Nanobody substitutions against a clostridial WYL domain-containing protein

The nanobody covers a surface made mostly of beta strands on a WYL domain-containing protein from Clostridia, where hydrophobic side chains lie among charged ones. All structures and binding effects here are computed, not measured.

Target sequence, possibly a single domain: MTGRKFEVAADFSLEDYLQNSLGIERGPQVYEVIIRFHRDQARWIKERQWHPGQVMEELPDGGLVLKMHLSGLQEVKRWVLSFGSRAEVLAPPELRREVAREAKELAALYDHI

Starting nanobody: EVQLVESGGGLVQPGGSLRLSCAASGFTFSSYGMAWFRQAPGKEREGVSGIILSSGSTYYADSVKGRFTISSDNAKNTVYLQMNSLRPEDTAVYYCARLVAETTIELEEYLFAYWGKGTLVTVSS

Numbering is sequential along each chain, not an antibody scheme. Substitutions are always in the nanobody, which binds mainly through CDR3 in the model. The starting design is the first running best.

1. What does changing Glu106 to Ser in CDR3 do? Prediction: It is expected to help, and the mutant becomes the running best. Neither side chain keeps in touch with the target, so contacts do not explain the gain.

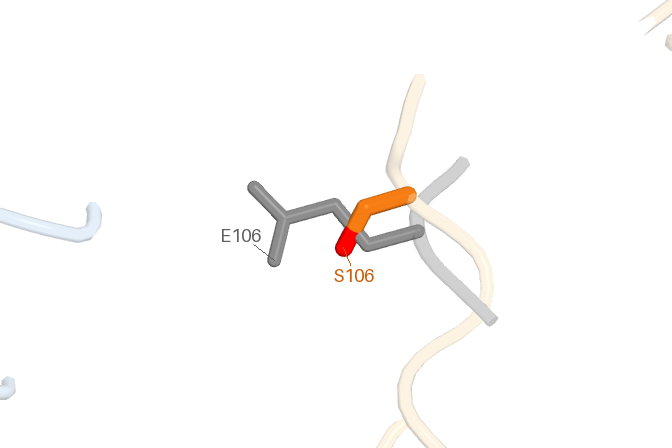
Glu106 to Ser, with the old side chain gray and the new orange; target residues, blue elsewhere, are too distant to draw. These views use one predicted model apiece and draw its polar contacts as dashes; the text follows the consensus of the predictions, so the two can differ.

2. How do Glu102 to Tyr, Ala113 to Tyr and Tyr114 to Phe fare together in CDR3? Prediction: The modelled interface improves greatly, and all three are kept. Position 102 trades a backbone hydrogen bond to target Lys67 for packing against target Glu32, Ile34 and Ala91. Tyr113 lies across target Arg36, Leu59 and Leu90, a patch alanine hardly reaches. Phe114 gives up hydrogen bonds to target Glu57 and Glu58 but rests against Glu57, Leu59 and Pro60. Added aromatic packing probably outweighs the lost bonds, though no substitution can be credited alone.

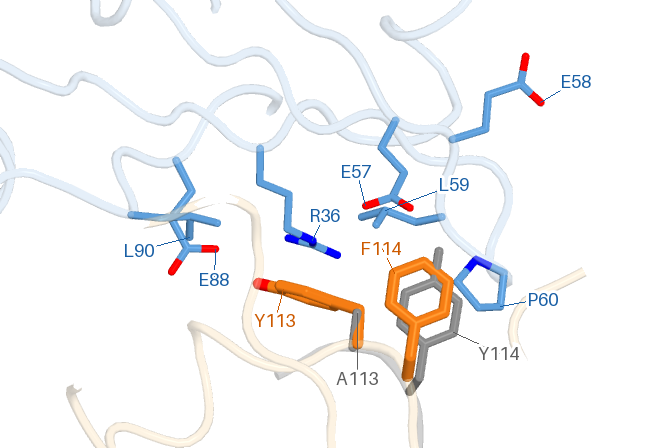
Tyr114 to Phe and Ala113 to Tyr, with target Arg36, Glu57, Leu59, Pro60 and Leu90.

3. What follows from Tyr32 to His in CDR1, with Ala101 to Trp and Phe114 to Asp in CDR3? Prediction: This mutant is expected to be a much weaker binder, and no reliable pose emerges. Tryptophan may crowd target Lys67, while aspartate may repel target Glu57.

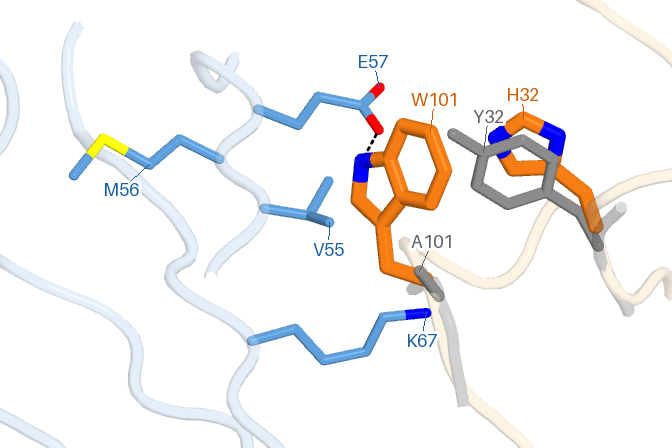
Ala101 to Trp and Tyr32 to His, with target Val55, Glu57 and Lys67.

4. What is the effect of Thr103 to Arg alone, in CDR3? Prediction: It is expected to hurt badly. Threonine nestles against target Glu32, hydrogen bonding through both backbone and side chain, whereas arginine only grazes it. A close fit seems to matter more here than opposite charge.

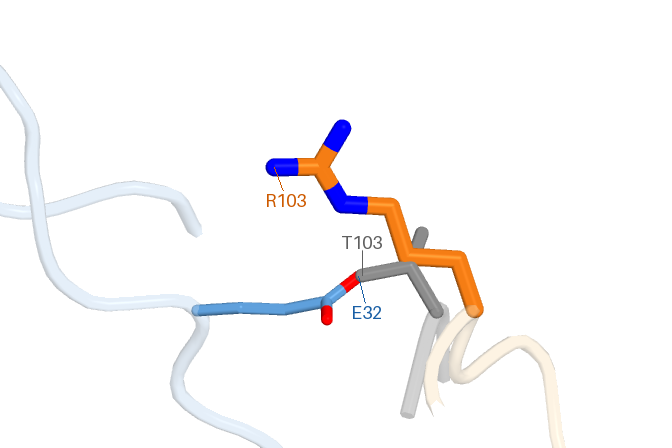
Thr103 to Arg, with target Glu32.

5. What about Ala101 to Phe, Thr103 to Ser and Tyr110 to Gln, all in CDR3? Prediction: The modelled interface deteriorates sharply. Phe101 meets target Val55, Glu57 and Lys67 but loses the backbone bond to Lys67. Ser103 still bonds to target Glu32 without threonine's packing. Gln110 retains tyrosine's partners, while nanobody Val100 leaves target Leu90. Any of these losses could contribute.

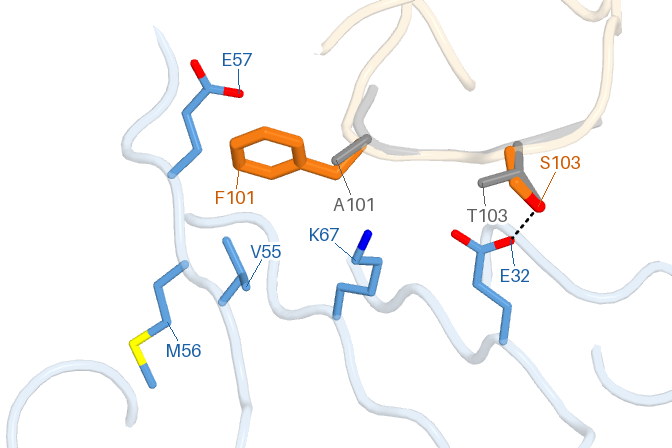
Ala101 to Phe and Thr103 to Ser, with target Glu32, Val55, Glu57 and Lys67.

6. How does the design respond to Tyr32 to Phe in CDR1, Ile52 to Ser in CDR2 and Ala101 to Asn in CDR3? Prediction: It is predicted to bind better and becomes the running best. Asn101 leans against target Lys67 and replaces a backbone hydrogen bond with one from its side chain, whose amide suits lysine's amino group. Nanobody Val100 loses contact with target Ile34. Position 32 remains marginal and position 52 makes no lasting contact, so Asn101 is the plausible but unproven source of the gain.

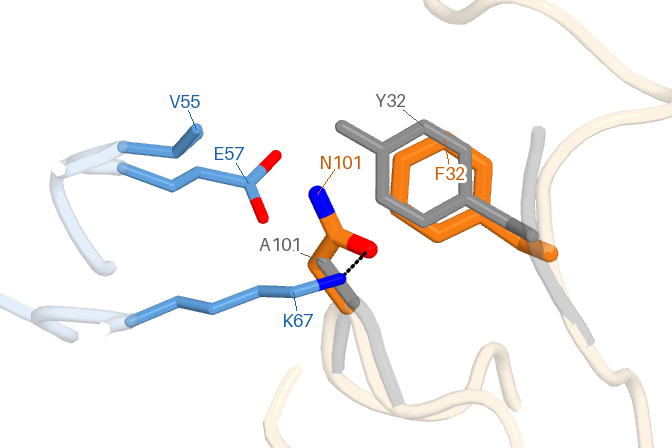
Ala101 to Asn and Tyr32 to Phe, with target Val55, Glu57 and Lys67.

7. What happens with Val100 to Leu, Leu111 to Arg and Tyr113 to Lys in CDR3? Prediction: The predicted effect is strongly negative, and the nanobody cannot be placed with confidence. All three original residues touch target Leu90, and Tyr113 now also hydrogen bonds to target Arg36. Positive charges probably suit neither partner.

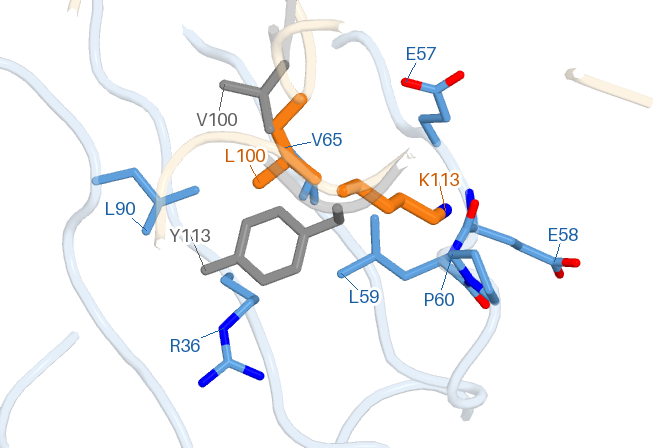
Tyr113 to Lys and Val100 to Leu, overlaid on the earlier pose, with target Arg36, Leu59, Val65 and Leu90.

8. What does Tyr110 to Ala do by itself? Prediction: The mutant is predicted to bind worse. The ring lies against target Leu90 and Arg96, which alanine scarcely reaches, suggesting that this packing is useful.

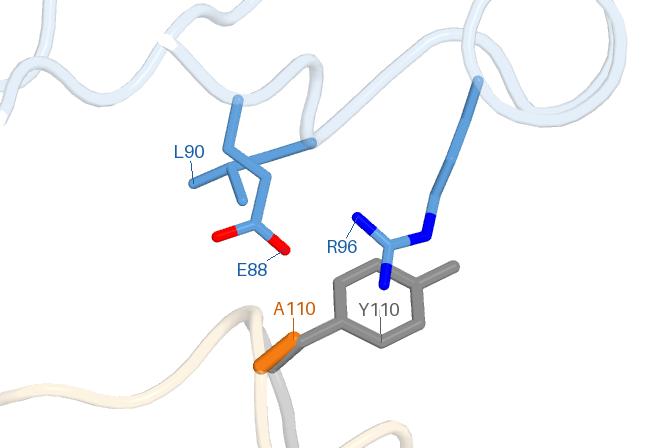
Tyr110 to Ala, with target Glu88, Leu90 and Arg96.

9. How do Asn101 to Trp, Tyr102 to Phe and Phe114 to Asn fare? Prediction: Together they are expected to hurt greatly. Without a dependable pose, the new contacts are unknown. Removing the amide that bonds to target Lys67 and the ring beside target Leu59 and Pro60 may be responsible.

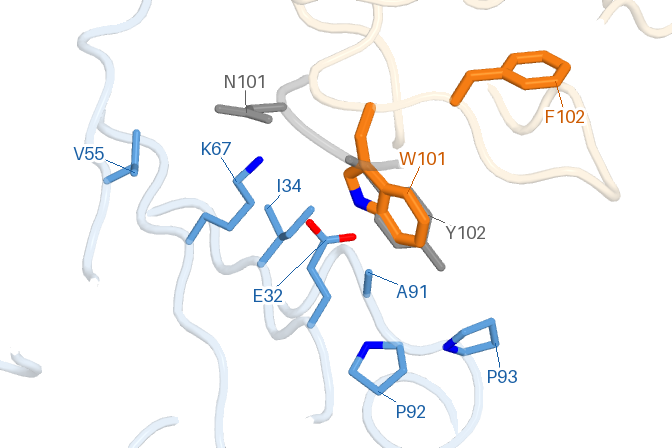
Asn101 to Trp and Tyr102 to Phe, with target Glu32, Ile34, Lys67 and Ala91.

10. What comes of Tyr113 to Gln alone? Prediction: The predicted effect is negative. Glutamine still touches target Arg36, Leu59 and Leu90 but lacks the hydrogen bond to Arg36. Contacts gained by nanobody Val100 and Asn101 apparently cannot replace that bond and the broad ring.

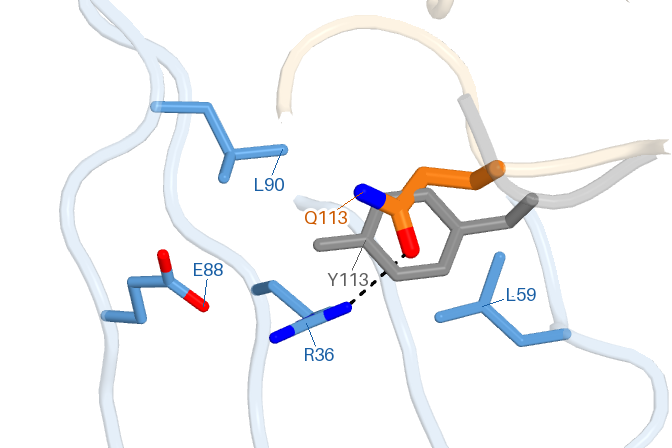
Tyr113 to Gln, with target Arg36, Leu59 and Leu90.

11. And Asn101 to Ser, Glu109 to Pro and Tyr113 to Ile in CDR3? Prediction: A much weaker binder is expected. Ser101 hydrogen bonds to target Lys67 but no longer packs there. Ile113, although hydrophobic, loses target Leu90 and the bond to Arg36. Position 109 has no stable contact either way, though proline might alter the loop's shape.

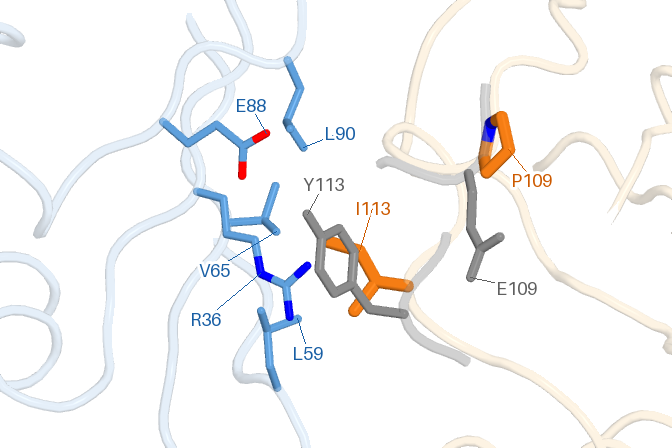
Tyr113 to Ile and Glu109 to Pro, with target Arg36, Leu59 and Leu90.

12. What results from Asn101 to Tyr, Tyr113 to Gln and Phe114 to Tyr? Prediction: The mutant is predicted to bind far worse. Tyr101 touches target Lys67 without hydrogen bonding, and Gln113 keeps only target Leu59. Tyr114 adds a bond to the backbone of target Glu58, seemingly too little compensation.

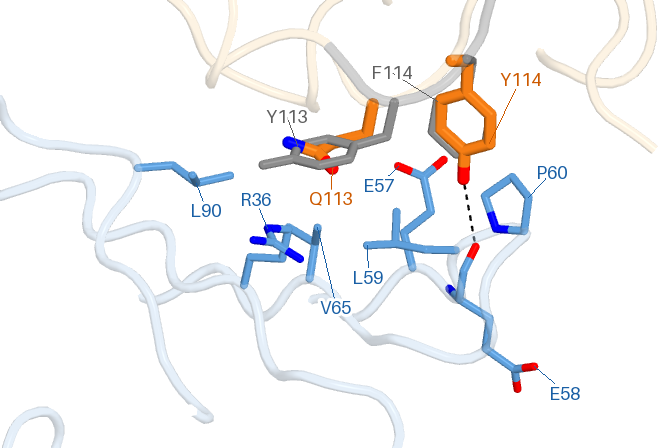
Phe114 to Tyr and Tyr113 to Gln, with target Arg36, Glu58, Leu59 and Pro60.

13. What do Thr103 to Asn, Tyr110 to Leu and Phe114 to Leu do together? Prediction: The modelled interface deteriorates severely, leaving no trustworthy pose. Asparagine may disturb the fit at target Glu32, and the leucines may cover less surface than the rings they replace.

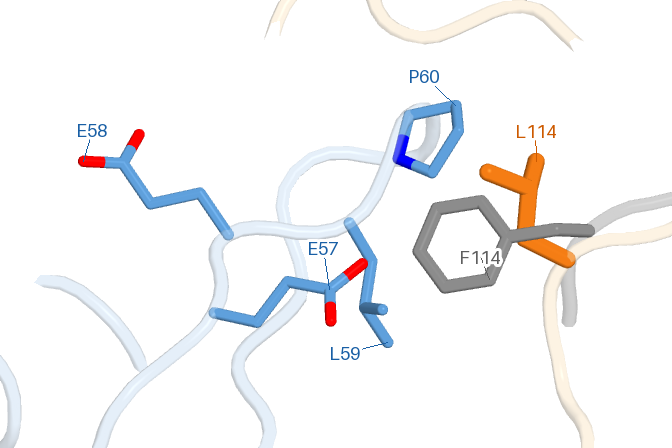
Phe114 to Leu, with target Glu57, Leu59 and Pro60.

14. How does Tyr113 to Arg compare with the running best? Prediction: It is expected to be a weaker binder. Arginine gains a salt bridge to target Glu88, but loses target Leu90 and puts a positive charge beside target Arg36 in place of a hydrogen bond. Those costs appear to dominate.

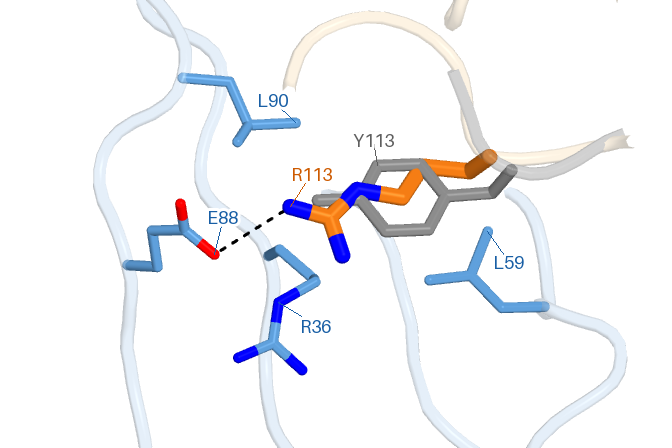
Tyr113 to Arg, with target Arg36, Leu59, Glu88 and Leu90.

15. What is the effect of Tyr102 to Ala, Tyr110 to Phe and Phe114 to Asn? Prediction: The combination is expected to hurt. Ala102 only brushes target Glu32 and Ile34, Asn114 hardly meets target Pro60, and nanobody Asn101 and Thr103 also lose packing. Phe110 retains target Leu90 and Arg96, so the two removed rings are the likelier cause.

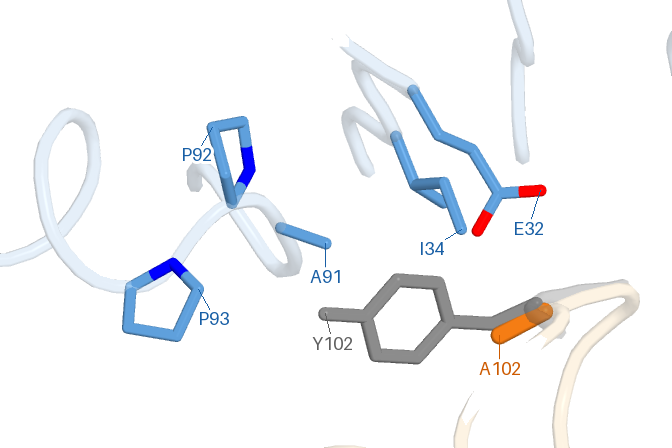
Tyr102 to Ala, with target Glu32, Ile34 and Ala91.

16. What about Arg98 to Met, Tyr102 to Met and Tyr113 to Leu in CDR3? Prediction: The predicted effect is large and negative. Neutral Met98 forfeits the salt bridge to target Glu57, and Met102 only skims the patch tyrosine covers. Leu113 loses target Leu90 and the bond to Arg36. Hydrophobicity alone seems insufficient, although the individual costs cannot be separated.

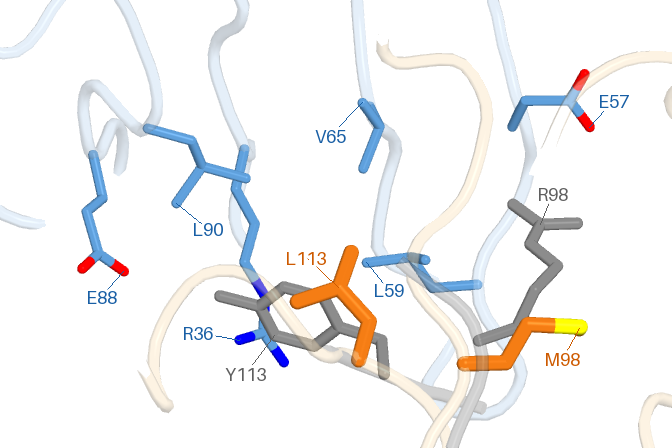
Tyr113 to Leu and Arg98 to Met, with target Arg36, Glu57, Leu59 and Leu90.

17. What follows from Asn101 to Ser, Tyr113 to Ile and Phe114 to Tyr? Prediction: This mutant is predicted to bind much worse. Ser101 bonds to target Lys67 without packing, and Tyr114 bonds to target Glu57 but stops packing there and at Leu59. Ile113 lacks the bond to target Arg36, and both it and nanobody Val100 lose target Leu90. The new hydrogen bonds apparently cannot offset these losses.

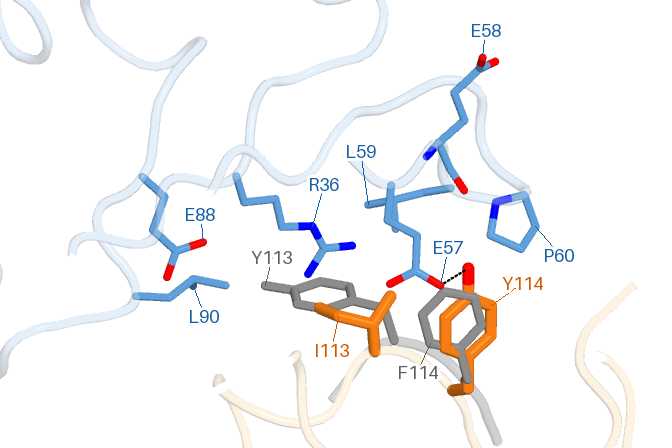
Phe114 to Tyr and Tyr113 to Ile, with target Arg36, Glu57, Leu59, Pro60 and Leu90.

The overall best is mutant 6, which is predicted to bind far better than the start and has a confidently modelled interface. It carries Tyr32 to Phe, Ile52 to Ser, Ala101 to Asn, Glu102 to Tyr, Glu106 to Ser, Ala113 to Tyr and Tyr114 to Phe.

Final nanobody: EVQLVESGGGLVQPGGSLRLSCAASGFTFSSFGMAWFRQAPGKEREGVSGISLSSGSTYYADSVKGRFTISSDNAKNTVYLQMNSLRPEDTAVYYCARLVNYTTISLEEYLFYFWGKGTLVTVSS

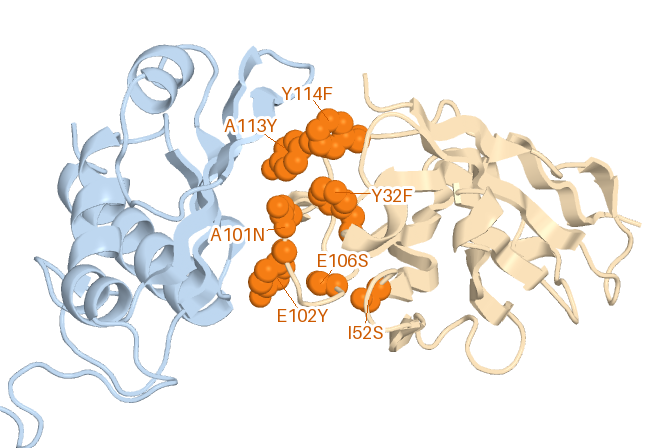
The final complex, with the target pale blue, the nanobody pale orange and side chains that differ from the start as orange spheres.

Against this target, the predictions favor a CDR3 that lays aromatic rings across the surface: Tyr102 on target Glu32, Ile34 and Ala91; Tyr110 on target Leu90 and Arg96; Tyr113 on target Arg36, Leu59 and Leu90; and Phe114 on target Glu57, Leu59 and Pro60. The nanobody's hydrophobic Val100 and Leu111 add cover around target Leu90. Polar partners complete the fit, with positive Arg98 at target Glu57, compact Asn101 at target Lys67 and Thr103 at target Glu32. Single substitutions support Thr103, Tyr110 and Tyr113 directly, while the other preferences rest on contacts and combined changes.

The predictions argue against arginine at 103, alanine at 110, and glutamine or arginine at 113. Less directly, they disfavor bulky rings at 101, aliphatic side chains at 113, and removing the rings at 102 or 114. A new salt bridge or hydrogen bond should not be expected to repay the loss of broad packing.